# Fitting a helical minibinder to a Clostridium phosphotransferase

How does a small protein cover an oily patch that has a polar rim? This site on phosphoenolpyruvate--glycerone phosphotransferase from Clostridium presents methionine, valine and leucine side chains, bordered by serines, threonines and glutamates. A binder has to shield the hydrocarbon from water while leaving the polar groups either solvated or paired with a partner.

Target sequence: MISLVLLSHSKKLVQGLKELIMQMTPEIDLYMVGGTADGGIGSDYDETLKVLKEAYREEGVIVLFDLGSTYMTVDMVMDEIEEERKNKIKIIDAALVEGGVTAAVAISSGSDLETIEETLKPLKLGKI

Starting minibinder, 69 residues: HETRQEIGERVIEKLLRLFARHRRRVEKIVRENAGASPEVLAELIAKEQRETMEELIAIMLEFKREIAQ

Predicted structure:
Amino acid sequence: MISLVLLSHSKKLVQGLKELIMQMTPEIDLYMVGGTADGGIGSDYDETLKVLKEAYREEGVIVLFDLGSTYMTVDMVMDEIEEERKNKIKIIDAALVEGGVTAAVAISSGSDLETIEETLKPLKLGKI
Amino acid sequence: HETRQEIGERVIEKLLRLFARHRRRVEKIVRENAGASPEVLAELIAKEQRETMEELIAIMLEFKREIAQ
Repeated sequence: MISLVLLSHSKKLVQGLKELIMQMTPEIDLYMVGGTADGGIGSDYDETLKVLKEAYREEGVIVLFDLGSTYMTVDMVMDEIEEERKNKIKIIDAALVEGGVTAAVAISSGSDLETIEETLKPLKLGKI
Repeated sequence: HETRQEIGERVIEKLLRLFARHRRRVEKIVRENAGASPEVLAELIAKEQRETMEELIAIMLEFKREIAQ
């Protein structure tokens, strides 16, 4: 099963989105990172790296994020990932809420990584 | 007798249409109310957001119900 990773500068923001998604698609592998280690606003490099390694699947990983600055953190984290795994981790510039619910339905339906990338294209926001 | 994949494809199409319609409605609200106060504009957008979220929840509940069969 493809896993879904939600990244945000705010823990409360991503917790709310996770709760919405898990109510409707409880069977998917959902991971989240939000805020700093002390519960503040921002990004956590070490937690993001840890979660991406834990979320890794040969089927693939879909990564969604709230802001361009959150993307900068995950882009740096990708430098620590083994080269052969990088093409299985797709960091997608899509609207976080719209993309999250759409990706969750696609994953629950058994869509492959390439199909999910295509499905999310209409939701692109240009954050990066 | 739909497969899980067929149910998902239909639901995704509904979601994408909903989001596209929401964007167009917000753009229309902004365009048609350019002279309105920020408070009036925010209320019009909030009403549209509320309607869109209600429909989103309904579509997601439809998906949950159909894949549980």

Two binder helices meet the target. Helix 1 contributes Arg4, Val11, Ile12, Leu16 and Phe19, and helix 2 contributes Met60, Leu61, Phe63 and Lys64. Each variant makes one or more swaps in the current lead, the best binder so far, and is compared with it. All structures and outcomes here are computed predictions, with no experiment behind them.

## The contacts around target Val105

Q: Binder Phe63 rests against target Thr25, Val105 and Ser108. What happens with p.Phe63Ile?

A: The variant is predicted to bind worse, and the starting design remains the lead. The model cannot place it reliably on the target, so there are no new contacts to inspect. Isoleucine is still hydrophobic, which suggests that the reach and flat shape of the ring matter here.

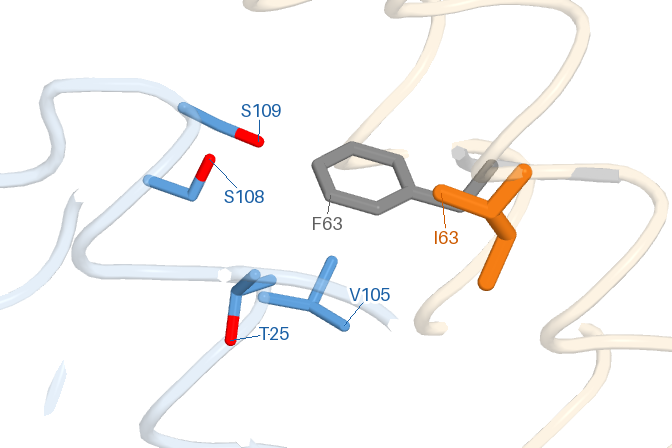
The p.Phe63Ile swap, with the old side chain in gray, the new one in orange, and target Thr25, Val105, Ser108 and Ser109 in blue. The close-ups each come from a single predicted structure, whose polar contacts are dashed; some don't hold up in repeat predictions, and the text doesn't count them.

Q: Binder Arg4 forms a salt bridge with target Glu27, hydrogen-bonds to the Ser108 backbone and lies against Ser109. How does p.Arg4Ala/p.Phe63Asp fare, changing both it and the ring?

A: The modelled interface deteriorates, and no dependable binding arrangement emerges. Alanine cannot make arginine's polar bonds, and aspartate would bring a charge beside oily target Val105. Either could be responsible.

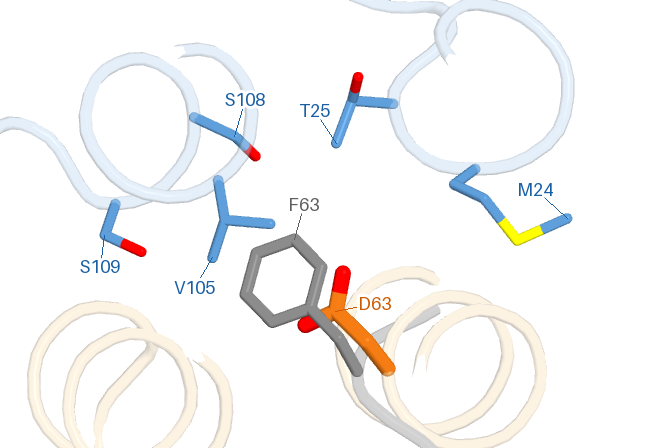
The p.Phe63Asp swap beside target Met24, Thr25, Val105, Ser108 and Ser109.

Q: Binder Val11 also leans on target Val105. What does p.Val11Ala do?

A: Predicted binding is about the same, and the swap is not kept. Alanine only grazes Val105, so this particular contact appears to contribute little.

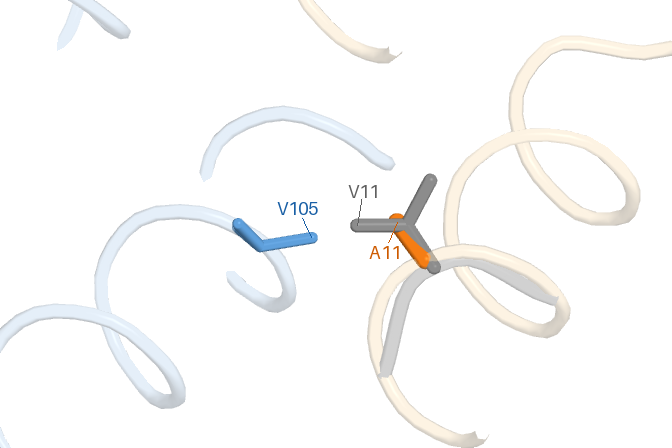
The p.Val11Ala swap next to target Val105.

## The rim at target Gln23 and Ser109

Q: Binder Lys64 hydrogen-bonds to the backbone of target Gln23, while neighbouring Phe63 covers target Thr25, Val105 and Ser108. What follows from p.Phe63Leu/p.Lys64Arg?

A: This pair is predicted to impair binding, leaving the binder's position uncertain. Both swaps preserve general character, hydrophobic or positive, so altered shape is a plausible cause, though their effects cannot be separated.

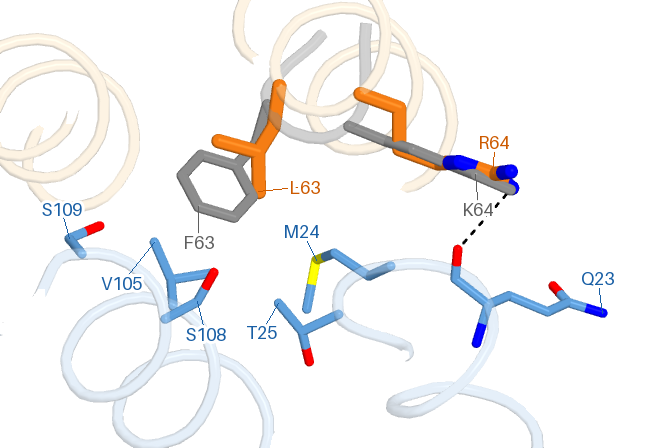
The p.Phe63Leu/p.Lys64Arg swaps with target Gln23, Met24, Thr25, Val105, Ser108 and Ser109.

Q: Binder Gln5 just brushes target Ser109. Does p.Gln5Lys make a difference?

A: The modelled interface holds steady, and the lead stays. Lysine makes the same glancing contact, and its added charge apparently finds little to interact with on the target.

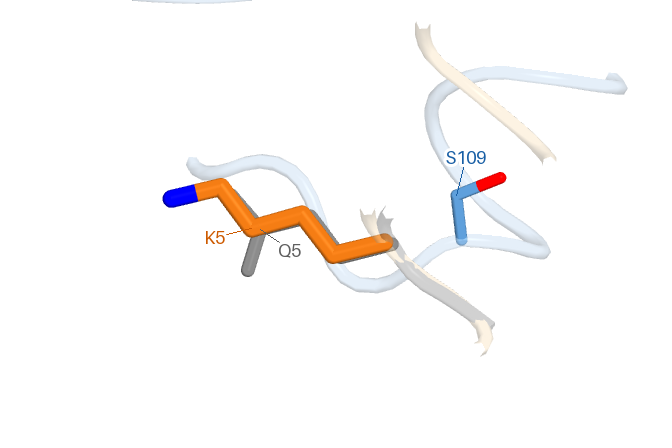
The p.Gln5Lys swap near target Ser109.

Q: What about p.Gln5Thr/p.Lys64Ile, which changes both that light contact and the residue bonded to target Gln23?

A: By the model, this variant is less likely to bind, and it has no trustworthy docked structure. Isoleucine's side chain cannot donate a hydrogen bond, making position 64 the likelier cause. However, tolerance of lysine at position 5 does not clear threonine, whose branched side chain is less suited to helices.

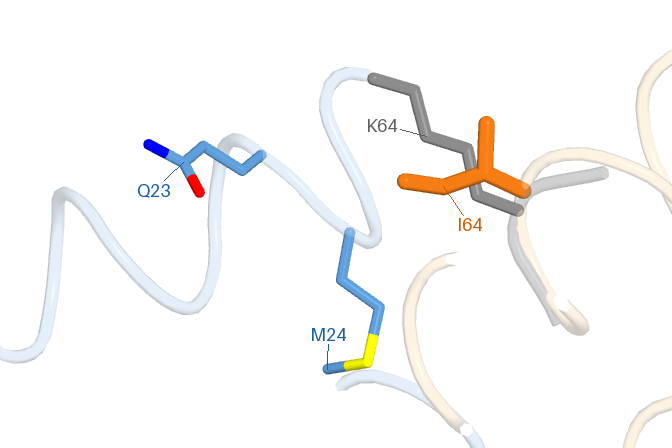
The p.Lys64Ile swap beside target Gln23 and Met24.

## The hydrophobic face and its surroundings

Q: Binder Leu16 sits against target Leu123, across the site from Phe63 and its contact with target Val105. What is the effect of p.Leu16Ser/p.Phe63Thr?

A: The variant is predicted to bind worse, and the model settles on no clear complex. Two small polar side chains probably cover the oily surface poorly. The share due to Leu16 is unknown, since Phe63 changes too.

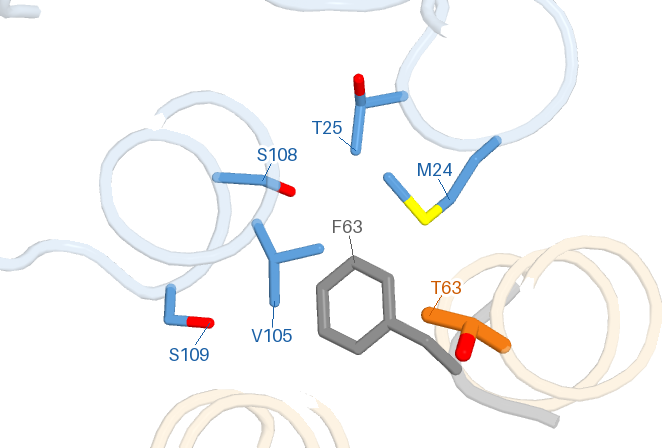
The p.Phe63Thr swap among target Met24, Thr25, Val105, Ser108 and Ser109.

Q: Binder Pro38, at the start of helix 2, has no lasting contact with the target. How does p.Pro38Ala compare?

A: The prediction hardly moves, so proline stays. Alanine also remains clear of the target, and proline's backbone rigidity seems dispensable here.

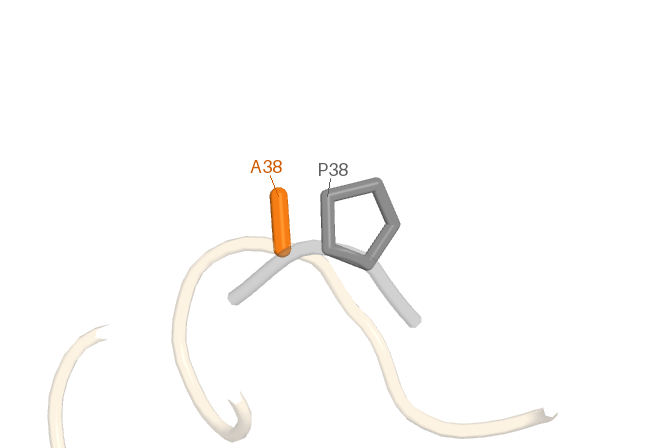
The p.Pro38Ala swap, with no target residue close enough to draw.

Q: Binder Gly8 skims target Val105 and Ser109, while Ile12, one turn along, nestles among target Thr102, Val105, Ala106 and Thr119. What comes of p.Gly8Arg/p.Ile12Phe?

A: The modelled interface deteriorates, with no convincing placement of the binder. Both swaps add bulk where helix 1 runs close to the target, so crowding is a reasonable guess.

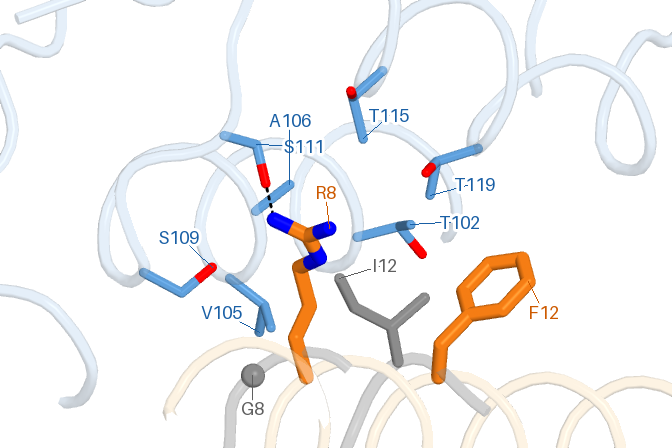
The p.Gly8Arg/p.Ile12Phe swaps facing target residues including Thr102, Val105, Ala106, Ser109 and Thr119.

Q: Binder Leu56 lightly touches target Val101. What if it changes along with the ring over target Val105, in p.Leu56Met/p.Phe63Asp?

A: The swaps are predicted to impair binding, and the bound geometry is unresolved. Leucine to methionine is chemically mild, so suspicion falls on exchanging the ring for a charge, although that swap is not tested alone.

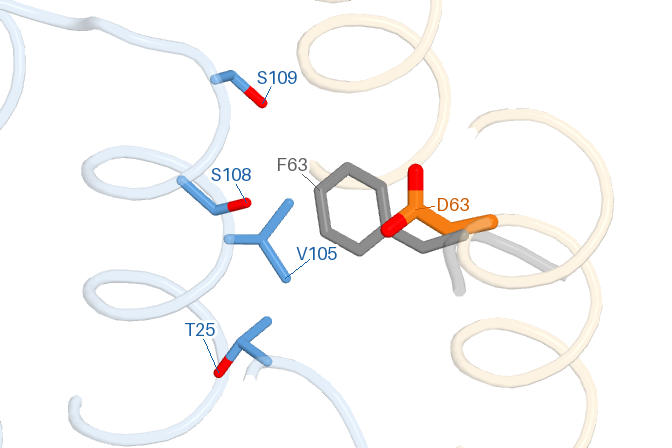
The p.Phe63Asp swap with target Thr25, Val105, Ser108 and Ser109.

Q: Binder Arg4 and Phe63 both contact target Ser108, and Arg4 also pairs with target Glu27. Where does p.Arg4Ala/p.Phe63Leu leave the design?

A: It is less likely to bind, by the model, and its contacts cannot be read with confidence. Losing the salt bridge may add to losing the ring, but no variant isolates Arg4.

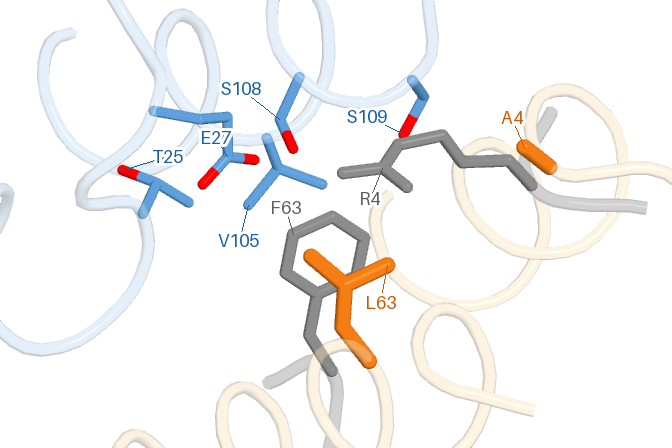
The p.Arg4Ala/p.Phe63Leu swaps near target Thr25, Glu27, Val105, Ser108 and Ser109.

Q: Binder Glu66, near the end of helix 2, makes no consistent target contact. What does p.Glu66Asp change?

A: Predicted binding is essentially unchanged, and the lead is retained. Aspartate does not engage the target either, and it keeps the negative charge, which probably explains the tolerance.

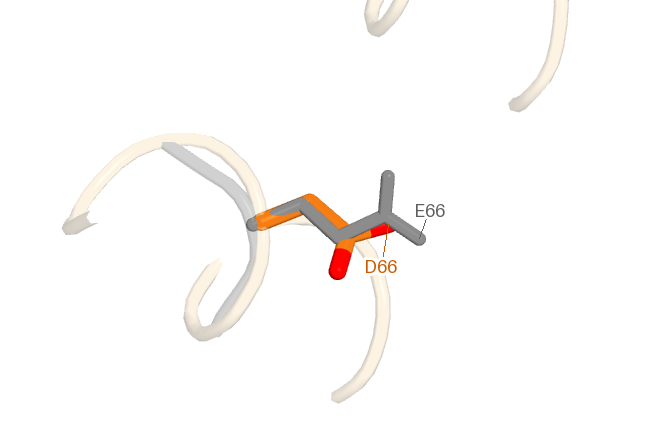
The p.Glu66Asp swap, with no target residue within drawing range.

Q: Binder Leu61 lies on target Met24, and Gly8 passes close to target Val105 and Ser109. How does p.Gly8Phe/p.Leu61Phe perform?

A: It is predicted to bind worse, without a well-defined position on the target. Like arginine earlier, phenylalanine may be too large for position 8. Both variants carry a second swap, however, and here the ring at position 61 could also fit poorly.

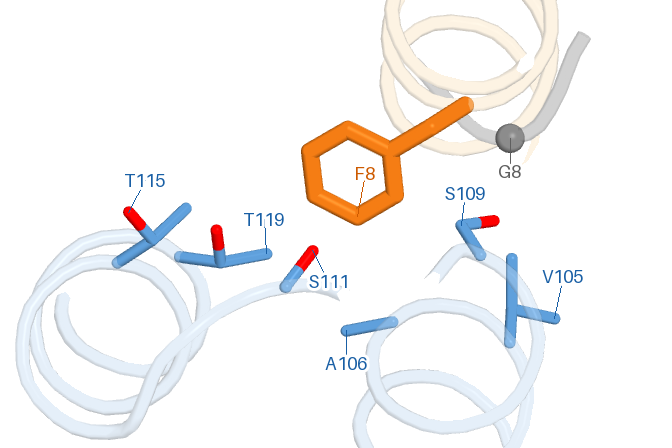
The p.Gly8Phe swap facing target residues including Val105, Ala106, Ser109 and Thr119.

## Along helix 2 and beside target Leu123

Q: Binder Ala42, early in helix 2, has no regular partner on the target. What happens with p.Ala42Asp?

A: The modelled interface improves, and this variant becomes the current lead. Asp42 has no steady partner either, so the contacts do not explain the gain. An indirect effect on the binder's fold or charge is possible.

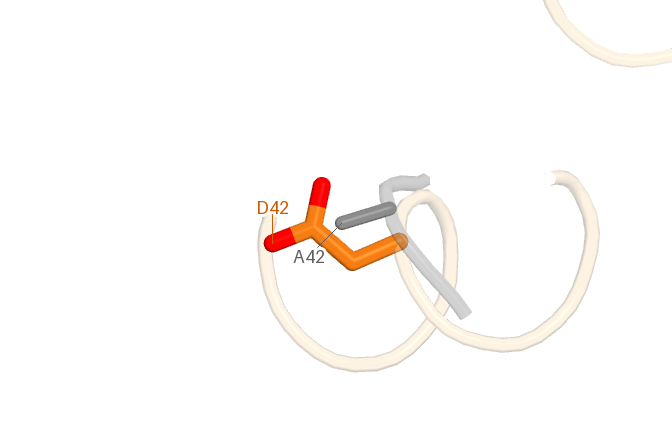
The p.Ala42Asp swap, with no target residue near enough to show.

Q: Binder Phe19, on helix 1, presses against target Glu98, Val101 and Leu123. With Asp42 in place, what does p.Phe19Trp do?

A: The variant is predicted to bind worse than the current lead, so phenylalanine stays. Tryptophan keeps those contacts and adds a hydrogen bond to target Thr102. Its larger ring may fit less comfortably, and a new hydrogen bond need not pay off when both partners could otherwise bond to water.

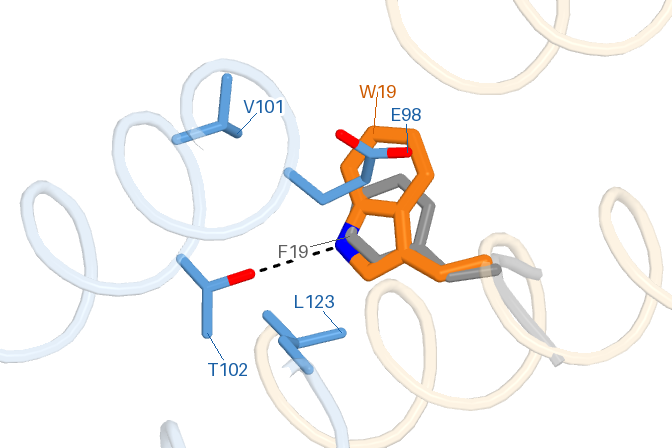
The p.Phe19Trp swap among target Glu98, Val101, Thr102 and Leu123.

Q: Binder Lys47 and Ala58 lie in helix 2, neither in sustained contact with the target. What results from adding p.Lys47Ala/p.Ala58Pro to the current lead?

A: The variant is predicted to bind far better and takes over as the lead. Neither new residue touches the target steadily, so direct contacts offer no explanation. Alanine favors helices, whereas proline often bends them, and the pair might adjust how helix 2 presents its side chains. Neither swap can be credited alone.

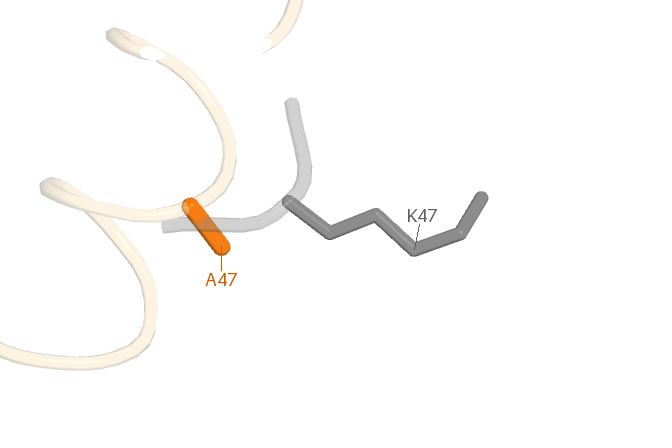
The p.Lys47Ala swap, with no target residue close enough to appear.

## The assembled interface

The best design overall carries p.Ala42Asp/p.Lys47Ala/p.Ala58Pro. It is predicted to bind far better than the starting design, and the model is confident of its interface.

Final sequence: HETRQEIGERVIEKLLRLFARHRRRVEKIVRENAGASPEVLDELIAAEQRETMEELIPIMLEFKREIAQ

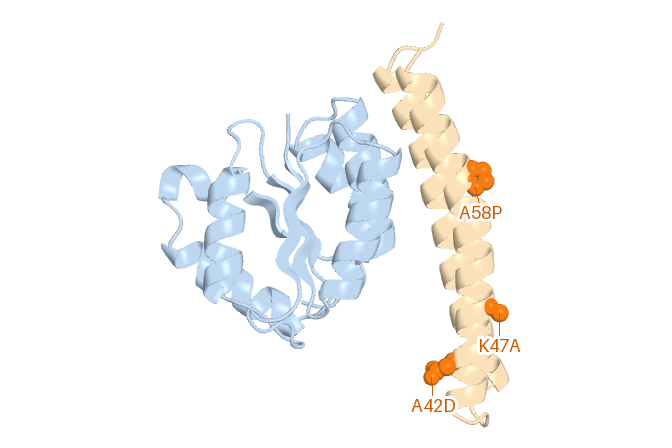
The final complex, with the target in pale blue, the binder in pale orange, and side chains that differ from the start as orange spheres.

All the original interface residues remain, but some modelled contacts shift. Binder Arg23 now hydrogen-bonds to the backbone of target Pro122, and binder Leu56 settles onto target Val101, which Phe19 no longer presses against. Binder Lys64 also lies along target Met24, while Arg4 engages target Ser108 more fully.

## What this target wants from a binder

The predictions favor a hydrophobic face built from binder Ile12, Leu16, Phe19, Leu56, Met60, Leu61 and Phe63, covering target Met24, Val101, Val105 and Leu123. The clearest preferences are for phenylalanine at positions 63 and 19, each supported by a single swap. Medium-sized nonpolar side chains appear to suit the others, though that evidence comes from paired swaps or, for Met60, contacts alone.

At the rim, the favored design uses long, positively charged side chains: binder Arg4 for target Glu27 and Ser108, and binder Arg23 and Lys64 for the target's backbone. Binder positions 5, 11, 38 and 66 tolerate the single swaps tried. The predicted gains come from helix 2 positions outside the contact surface, which makes such positions worth exploring.

The predictions argue against replacing Phe63 with smaller or polar residues and against enlarging Phe19 to tryptophan. More tentatively, they discourage adding bulk at Gly8, Ile12 or Leu61, making Leu16 polar, or removing the hydrogen-bonding side chains at positions 4 and 64.